# Fitting a nanobody to ribonuclease P protein component 4

The starting design is a 123-residue nanobody that the modelling cannot place reliably on its target, ribonuclease P protein component 4. No experiment stands behind these structures or binding outcomes; all are predictions.

Target sequence: MRSRDKPDWQKKIAQERIDILFDLAKKELRKHPERSKRYVQLARKIGLRYNIRFSKEEKRKFCKSCNTLLVPGYTSEVRLDKKTHAMSIKCLECNTIYRYPYK

Starting nanobody: EVQLLESGGGEVQPGGSLRLSCAASGFTENLYLMSWYRQAPGKQREWVSTITIGGSTYYAESVKGRFTISRDNAKNTLYLQMSSLRAEDTAVYYCATVVSPFGGFDEEDMDYWGQGTLVTVKP

This is the structural model for those sequences.
Amino acid sequence: MRSRDKPDWQKKIAQERIDILFDLAKKELRKHPERSKRYVQLARKIGLRYNIRFSKEEKRKFCKSCNTLLVPGYTSEVRLDKKTHAMSIKCLECNTIYRYPYK
Amino acid sequence: EVQLLESGGGEVQPGGSLRLSCAASGFTENLYLMSWYRQAPGKQREWVSTITIGGSTYYAESVKGRFTISRDNAKNTLYLQMSSLRAEDTAVYYCATVVSPFGGFDEEDMDYWGQGTLVTVKP
Repeated sequence: MRSRDKPDWQKKIAQERIDILFDLAKKELRKHPERSKRYVQLARKIGLRYNIRFSKEEKRKFCKSCNTLLVPGYTSEVRLDKKTHAMSIKCLECNTIYRYPYK
Repeated sequence: EVQLLESGGGEVQPGGSLRLSCAASGFTENLYLMSWYRQAPGKQREWVSTITIGGSTYYAESVKGRFTISRDNAKNTLYLQMSSLRAEDTAVYYCATVVSPFGGFDEEDMDYWGQGTLVTVKP
């Protein structure tokens, strides 16, 4: 079983690779949606292996259930709910809904 | 067929210099990361240095300041300039590469390995 903490040089390479993978996921989303999902999946796998934390903003950019890159109006539907003061993001690929506090 | 071929090893006096080369041939993919490893007799193979496709370089503490890794994109060749060589640098030196952006970067994740070149530092 591997050490939980990787050397800093590996973490820096992992961060660079994750950024590349998300950029590729974005570039391939419209032409090759299954390839885009695979890039997101791989970025998450690298992050787990090298203990790279995704920011809250980064976590909101993909569907945790199906790895679809979430683009409002294309792969996701965003709604504001005044009654519950929540923002809902629905993944249109797998219909999973994510809710976040508003205010 | 894809191959990594190391060269430039030999015998050298303490304090001397050597330049190792690793020629990469037959690759149609990007070499996302290239590394040097070394294995001294009776020891486990250890990481020496890495250069990424983006040009960032990394070194083991035992070689920092003495070794310089570089690559020539036109020749698809990895280099290790070794200076101020010591007896403990005696080892077989291997180059290795990761060709996929999808995998890890540990020793076990290297997709291809060269056969090695021997460096001997003598009194």

Residues are numbered sequentially along each chain, not by an antibody scheme. Each variant is built on, and compared with, the best design so far, called the incumbent. All replacements are in the binder.

## 1. P101I and F105P

Q: What happens when CDR3 trades one proline for isoleucine and gains another in place of phenylalanine?

A: The pair is predicted to be tolerated, without benefit, so the starting design stays. Moving a proline can change how a loop bends, but neither design docks reliably enough to compare contacts.

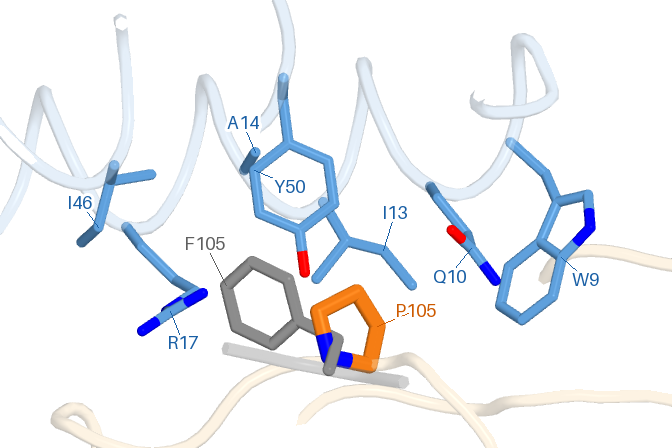
F105P is shown with the old side chain in gray, the new one in orange and target residues, including I13, R17 and Y50, in blue. In every panel, a dashed line is a polar contact in that particular model; some don't hold up in repeat predictions, and the text doesn't count them.

## 2. Y58W

Q: How does a larger aromatic ring fare at this CDR2 position?

A: It is predicted to weaken binding and is dropped. Tryptophan adds bulk and removes a hydroxyl, but with no dependable pose for either design, the cause is unclear.

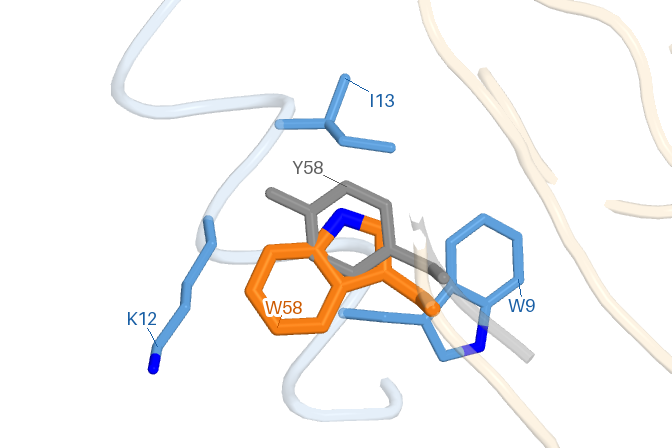
Y58W is shown with target W9, K12 and I13.

## 3. P101I and E108R

Q: What if isoleucine at 101 comes with a negative-to-positive charge reversal, also in CDR3?

A: Predicted binding is essentially unchanged, and neither replacement is kept. The nanobody still has no settled placement to interpret.

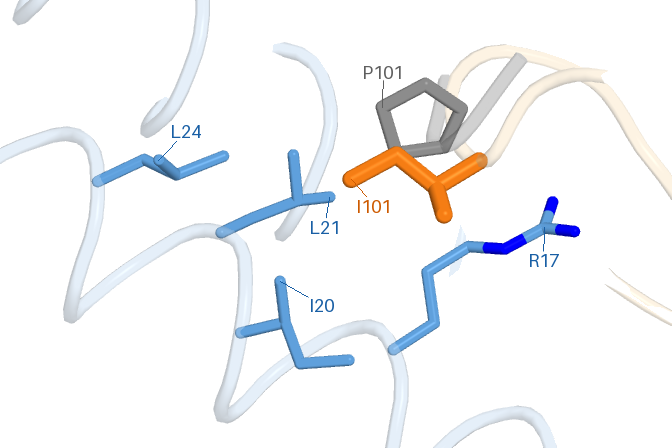
P101I is shown with target R17, I20, L21 and L24.

## 4. G54R

Q: What follows from replacing a CDR2 glycine with a long, positively charged arginine?

A: The replacement is predicted to be advantageous, and this variant becomes the incumbent. The binder now takes a defined position, with R54 lying against target E16 and I20 and forming a salt bridge with target D23. These residues occupy successive turns of a helix. Arginine plausibly suits them because its stem can cover nonpolar surface while its tip reaches an acid.

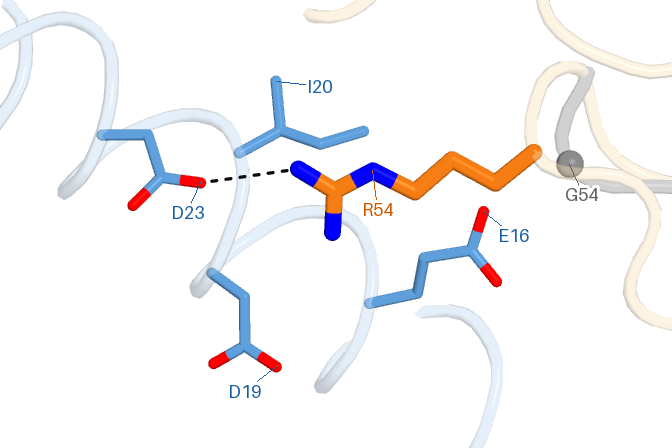
G54R is shown with target E16, D19, I20 and D23.

## 5. T52K

Q: How does a second positive charge in CDR2 affect the design?

A: It is predicted to be severely damaging and is discarded. Binder T52 rests against target I13 and E16 and hydrogen-bonds to E16; with lysine, the complex loses its defined arrangement. Although the charge complements glutamate, the side chain is probably too long for the space.

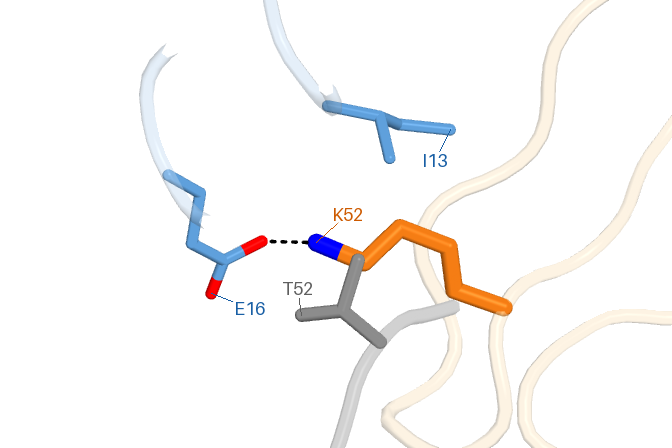
T52K is shown with target I13 and E16.

## 6. P101I and F105L

Q: What is the effect of two branched, nonpolar replacements in CDR3?

A: Together they are predicted to strengthen binding, and both join G54R in the incumbent. Binder P101 offers only a backbone hydrogen bond to target R17. Isoleucine keeps it and adds packing against target R17, I20 and L21. Leucine at 105 retains phenylalanine's contacts with target Q10, I13, R17 and Y50, loses A14, and shifts its backbone hydrogen bond from Y50 to Q10.

Elsewhere, binder T50 gains contact with target W9, while binder S100, F102 and D106 lose links to target R17, Y39 and R49, respectively. The added nonpolar packing may outweigh these losses, though neither replacement can be credited alone.

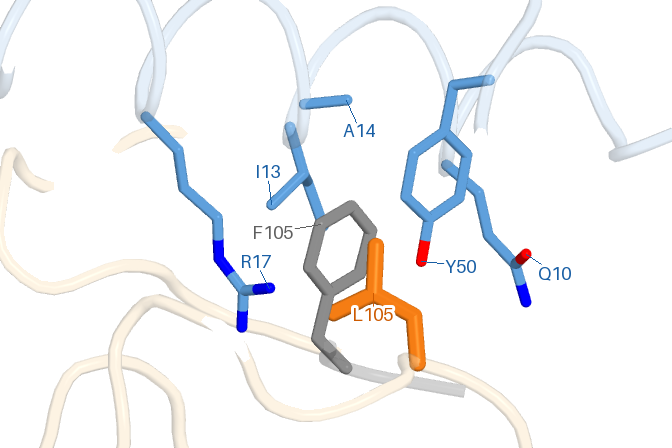
F105L is shown with target Q10, I13, A14, R17 and Y50.

## 7. T50M and I53M

Q: How do two flexible methionines fare in CDR2?

A: The pair is predicted to be damaging, so the incumbent stands. M50 touches target W9, as threonine already does, while M53 loses isoleucine's marginal contact with target E16 and I20. The longer chains may add flexibility without finding new partners.

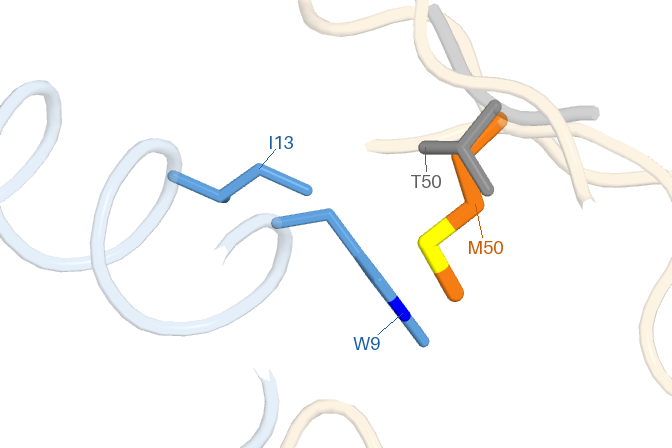
T50M is shown with target W9 and I13.

## 8. T52I and L105V

Q: What happens when a CDR2 threonine becomes nonpolar and a CDR3 leucine is shortened?

A: Binding is predicted to weaken sharply, and both replacements are dropped. No reliable pose remains. Isoleucine lacks threonine's hydroxyl for bonding to target E16, and valine may not span leucine's partners, target Q10, I13, R17 and Y50. Either change, or both, could be responsible.

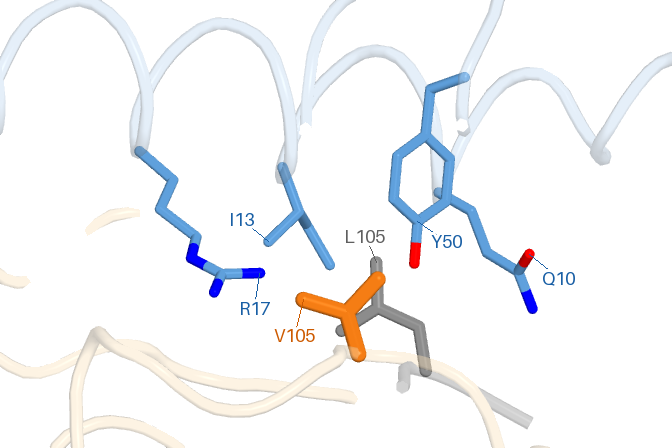
L105V is shown with target Q10, I13, R17 and Y50.

## 9. Y58R and G103P

Q: What comes of placing arginine in CDR2 and proline in CDR3?

A: This variant is predicted to be highly damaging and is set aside, having lost any clear placement. In the incumbent, Y58 lies against target W9, K12 and I13, and the G103 backbone hydrogen-bonds to target R17. Arginine removes the aromatic ring and proline restricts the backbone, but their effects cannot be separated.

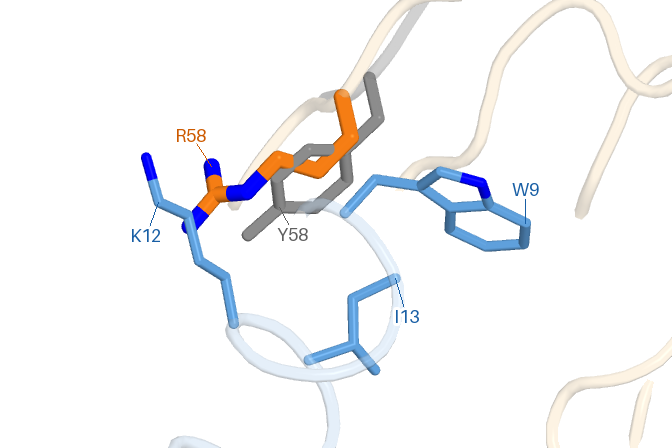
Y58R is shown with target W9, K12 and I13.

## 10. R54V and L105I

Q: What if the CDR2 arginine becomes valine while the CDR3 leucine becomes its isomer?

A: The combination is predicted to be tolerated, and the incumbent stays. V54 still touches target E16 but gives up the backbone hydrogen bond to it, the I20 contact and the D23 salt bridge. I105 exchanges target R17 for A14 and loses its backbone bond to Q10.

Meanwhile, binder T50 shifts from target W9 to I13, binder F102 meets target Y39, and binder D106 pairs with target R49. These gains may offset the losses, so the D23 salt bridge appears dispensable in this setting.

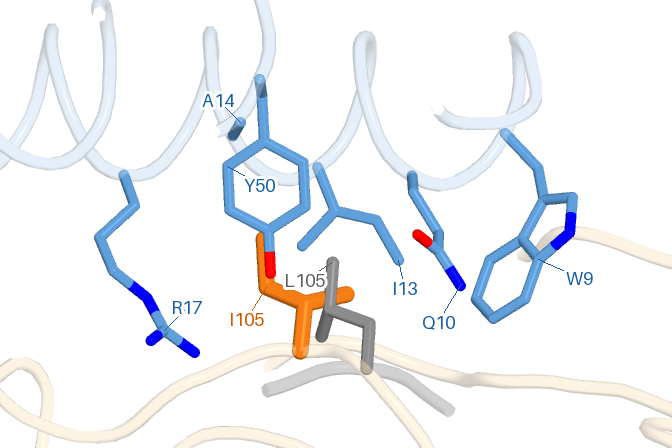
L105I is shown with target W9, Q10, I13, A14, R17 and Y50.

## 11. T52K

Q: How does lysine fare at this CDR2 position now that CDR3 carries I101 and L105?

A: It is again predicted to weaken binding greatly and is rejected. Threonine's packing against target I13 and E16 and its hydrogen bond to E16 give way to an uncertain pose. The same result with two CDR3 sequences suggests a local problem of fit.

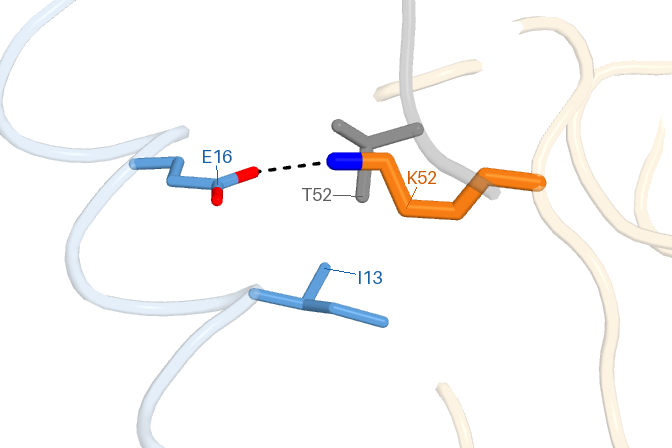
T52K is shown beside target I13 and E16.

## 12. V98W

Q: What does a bulky tryptophan do near the start of CDR3?

A: It is predicted to be damaging, so valine stays. Both side chains only graze target R17, and the contacts do not explain the loss.

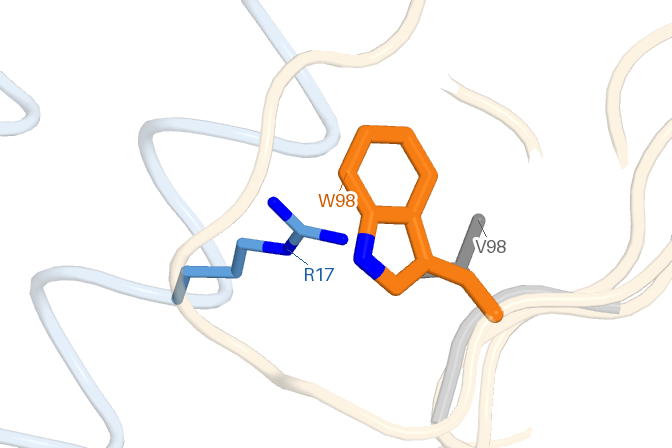
V98W is shown with target R17.

## 13. G103Q

Q: What happens when this CDR3 glycine acquires a polar side chain?

A: Glutamine is predicted to be tolerated but is not adopted. The backbone hydrogen bond to target R17 persists, the side chain adds no contact, and binder T50 loses touch with target W9. Position 103 seems to contribute through its backbone, without strictly needing glycine.

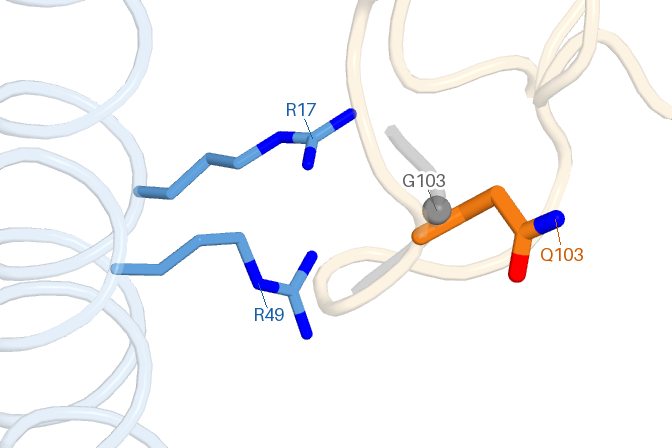
G103Q is shown with target R17 and R49.

## 14. L105I

Q: How does this CDR3 replacement behave on its own?

A: It is predicted to be neutral, and leucine remains. Isoleucine keeps target Q10, I13 and Y50, trades R17 for W9 and A14, and moves the backbone hydrogen bond from Q10 to Y50. Binder T50 shifts from target W9 to I13, and binder D109 gains a salt bridge with target R49. This patch apparently accepts either isomer, which suggests that R54V also costs little in variant 10.

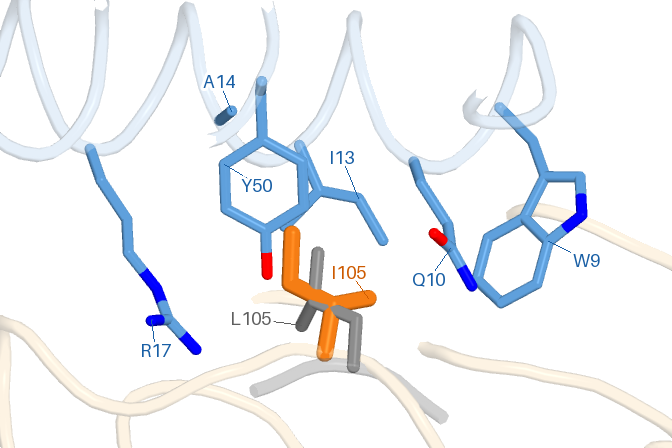
L105I is shown beside target W9, Q10, I13, A14, R17 and Y50.

## 15. Y32N

Q: What is the effect of exchanging a CDR1 tyrosine for the smaller asparagine?

A: The replacement is predicted to strengthen binding and enters the incumbent. Tyrosine makes no consistent contact with the target, whereas N32 hydrogen-bonds to target R17. The short amide is probably better placed to accept a bond from this arginine, which CDR3 already engages.

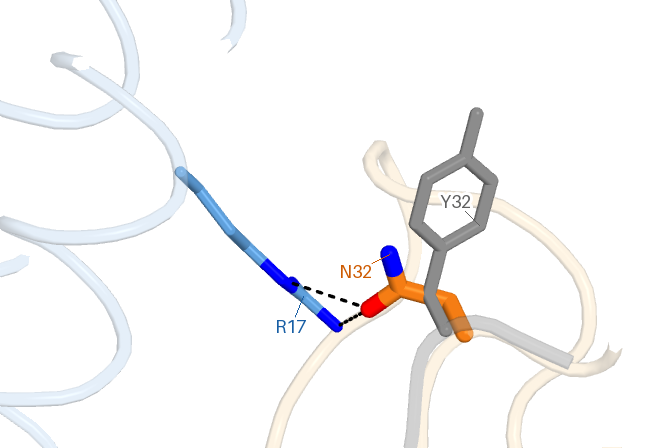
Y32N is shown with target R17.

## 16. T52R

Q: How does arginine compare with threonine at this CDR2 position?

A: It is predicted to be severely damaging, and threonine is retained. R52 touches target I13 and even forms a salt bridge with target E16. However, binder N32 loses its bond to target R17, and binder R54 no longer lies against target E16 and I20.

New links from binder F102, L105 and D106 to target R17, Y50 and R49, respectively, do not make up the difference. The long side chain likely displaces its neighbours, so an attractive charge pair comes at the expense of the wider fit.

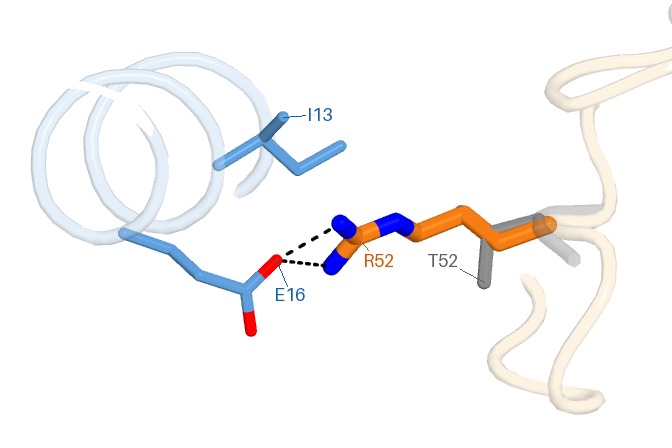
T52R is shown with target I13 and E16, with the old binder laid onto the new pose.

## 17. T50V and F102A

Q: What happens when CDR2 swaps a hydroxyl for a methyl group and CDR3 loses an aromatic ring?

A: The pair is predicted to be advantageous, and both replacements are kept. V50 holds threonine's contact with target W9 and adds I13, while A102 keeps target L42 but gives up L21. Valine may better match its nonpolar partners, and alanine may ease the loop's fit, but no variant isolates either effect.

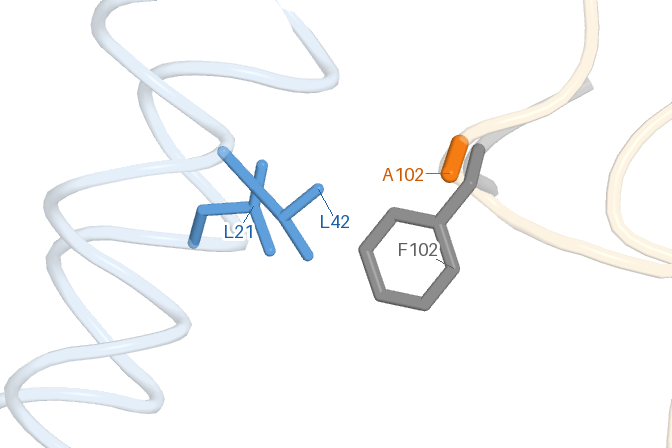
F102A is shown with target L21 and L42.

## The final design

Variant 17 is the best overall, carrying Y32N, T50V, G54R, P101I, F102A and F105L. It is predicted to bind far better than the starting design, with moderate confidence in the modelled interface.

Final sequence: EVQLLESGGGEVQPGGSLRLSCAASGFTENLNLMSWYRQAPGKQREWVSVITIRGSTYYAESVKGRFTISRDNAKNTLYLQMSSLRAEDTAVYYCATVVSIAGGLDEEDMDYWGQGTLVTVKP

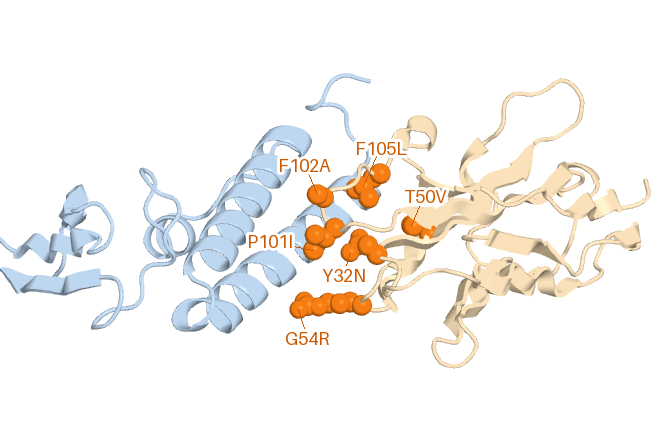
The final complex shows the target in pale blue and the binder in pale orange, with side chains that differ from the start as orange spheres.

## What this target wants from a binder

The predictions favor nonpolar cover for a largely helical surface. Binder L33, framework W47, V50 and Y58 gather around target W9 and I13. In CDR3, I101 covers target R17, I20 and L21, alanine at 102 suffices against target L42, and leucine or isoleucine at 105 reaches target Q10, I13 and Y50.

They also favor well-placed polar partners. Target E16 takes hydrogen bonds from the binder's small T52 and S56, while target R17 bonds to binder N32 and the backbone at 101 and 103. Binder R54, D106 and D109 form salt bridges with target D23, K6 and R49, respectively, although valine at 54 is tolerated alongside I105.

Above all, the predictions argue against enlarging binder T52: every variant with lysine, arginine or isoleucine there fares far worse. They also disfavor tryptophan at 58 or 98, and the pairs T50M with I53M and Y58R with G103P. Extra bulk or a complementary charge appears useful only where it leaves the surrounding fit intact.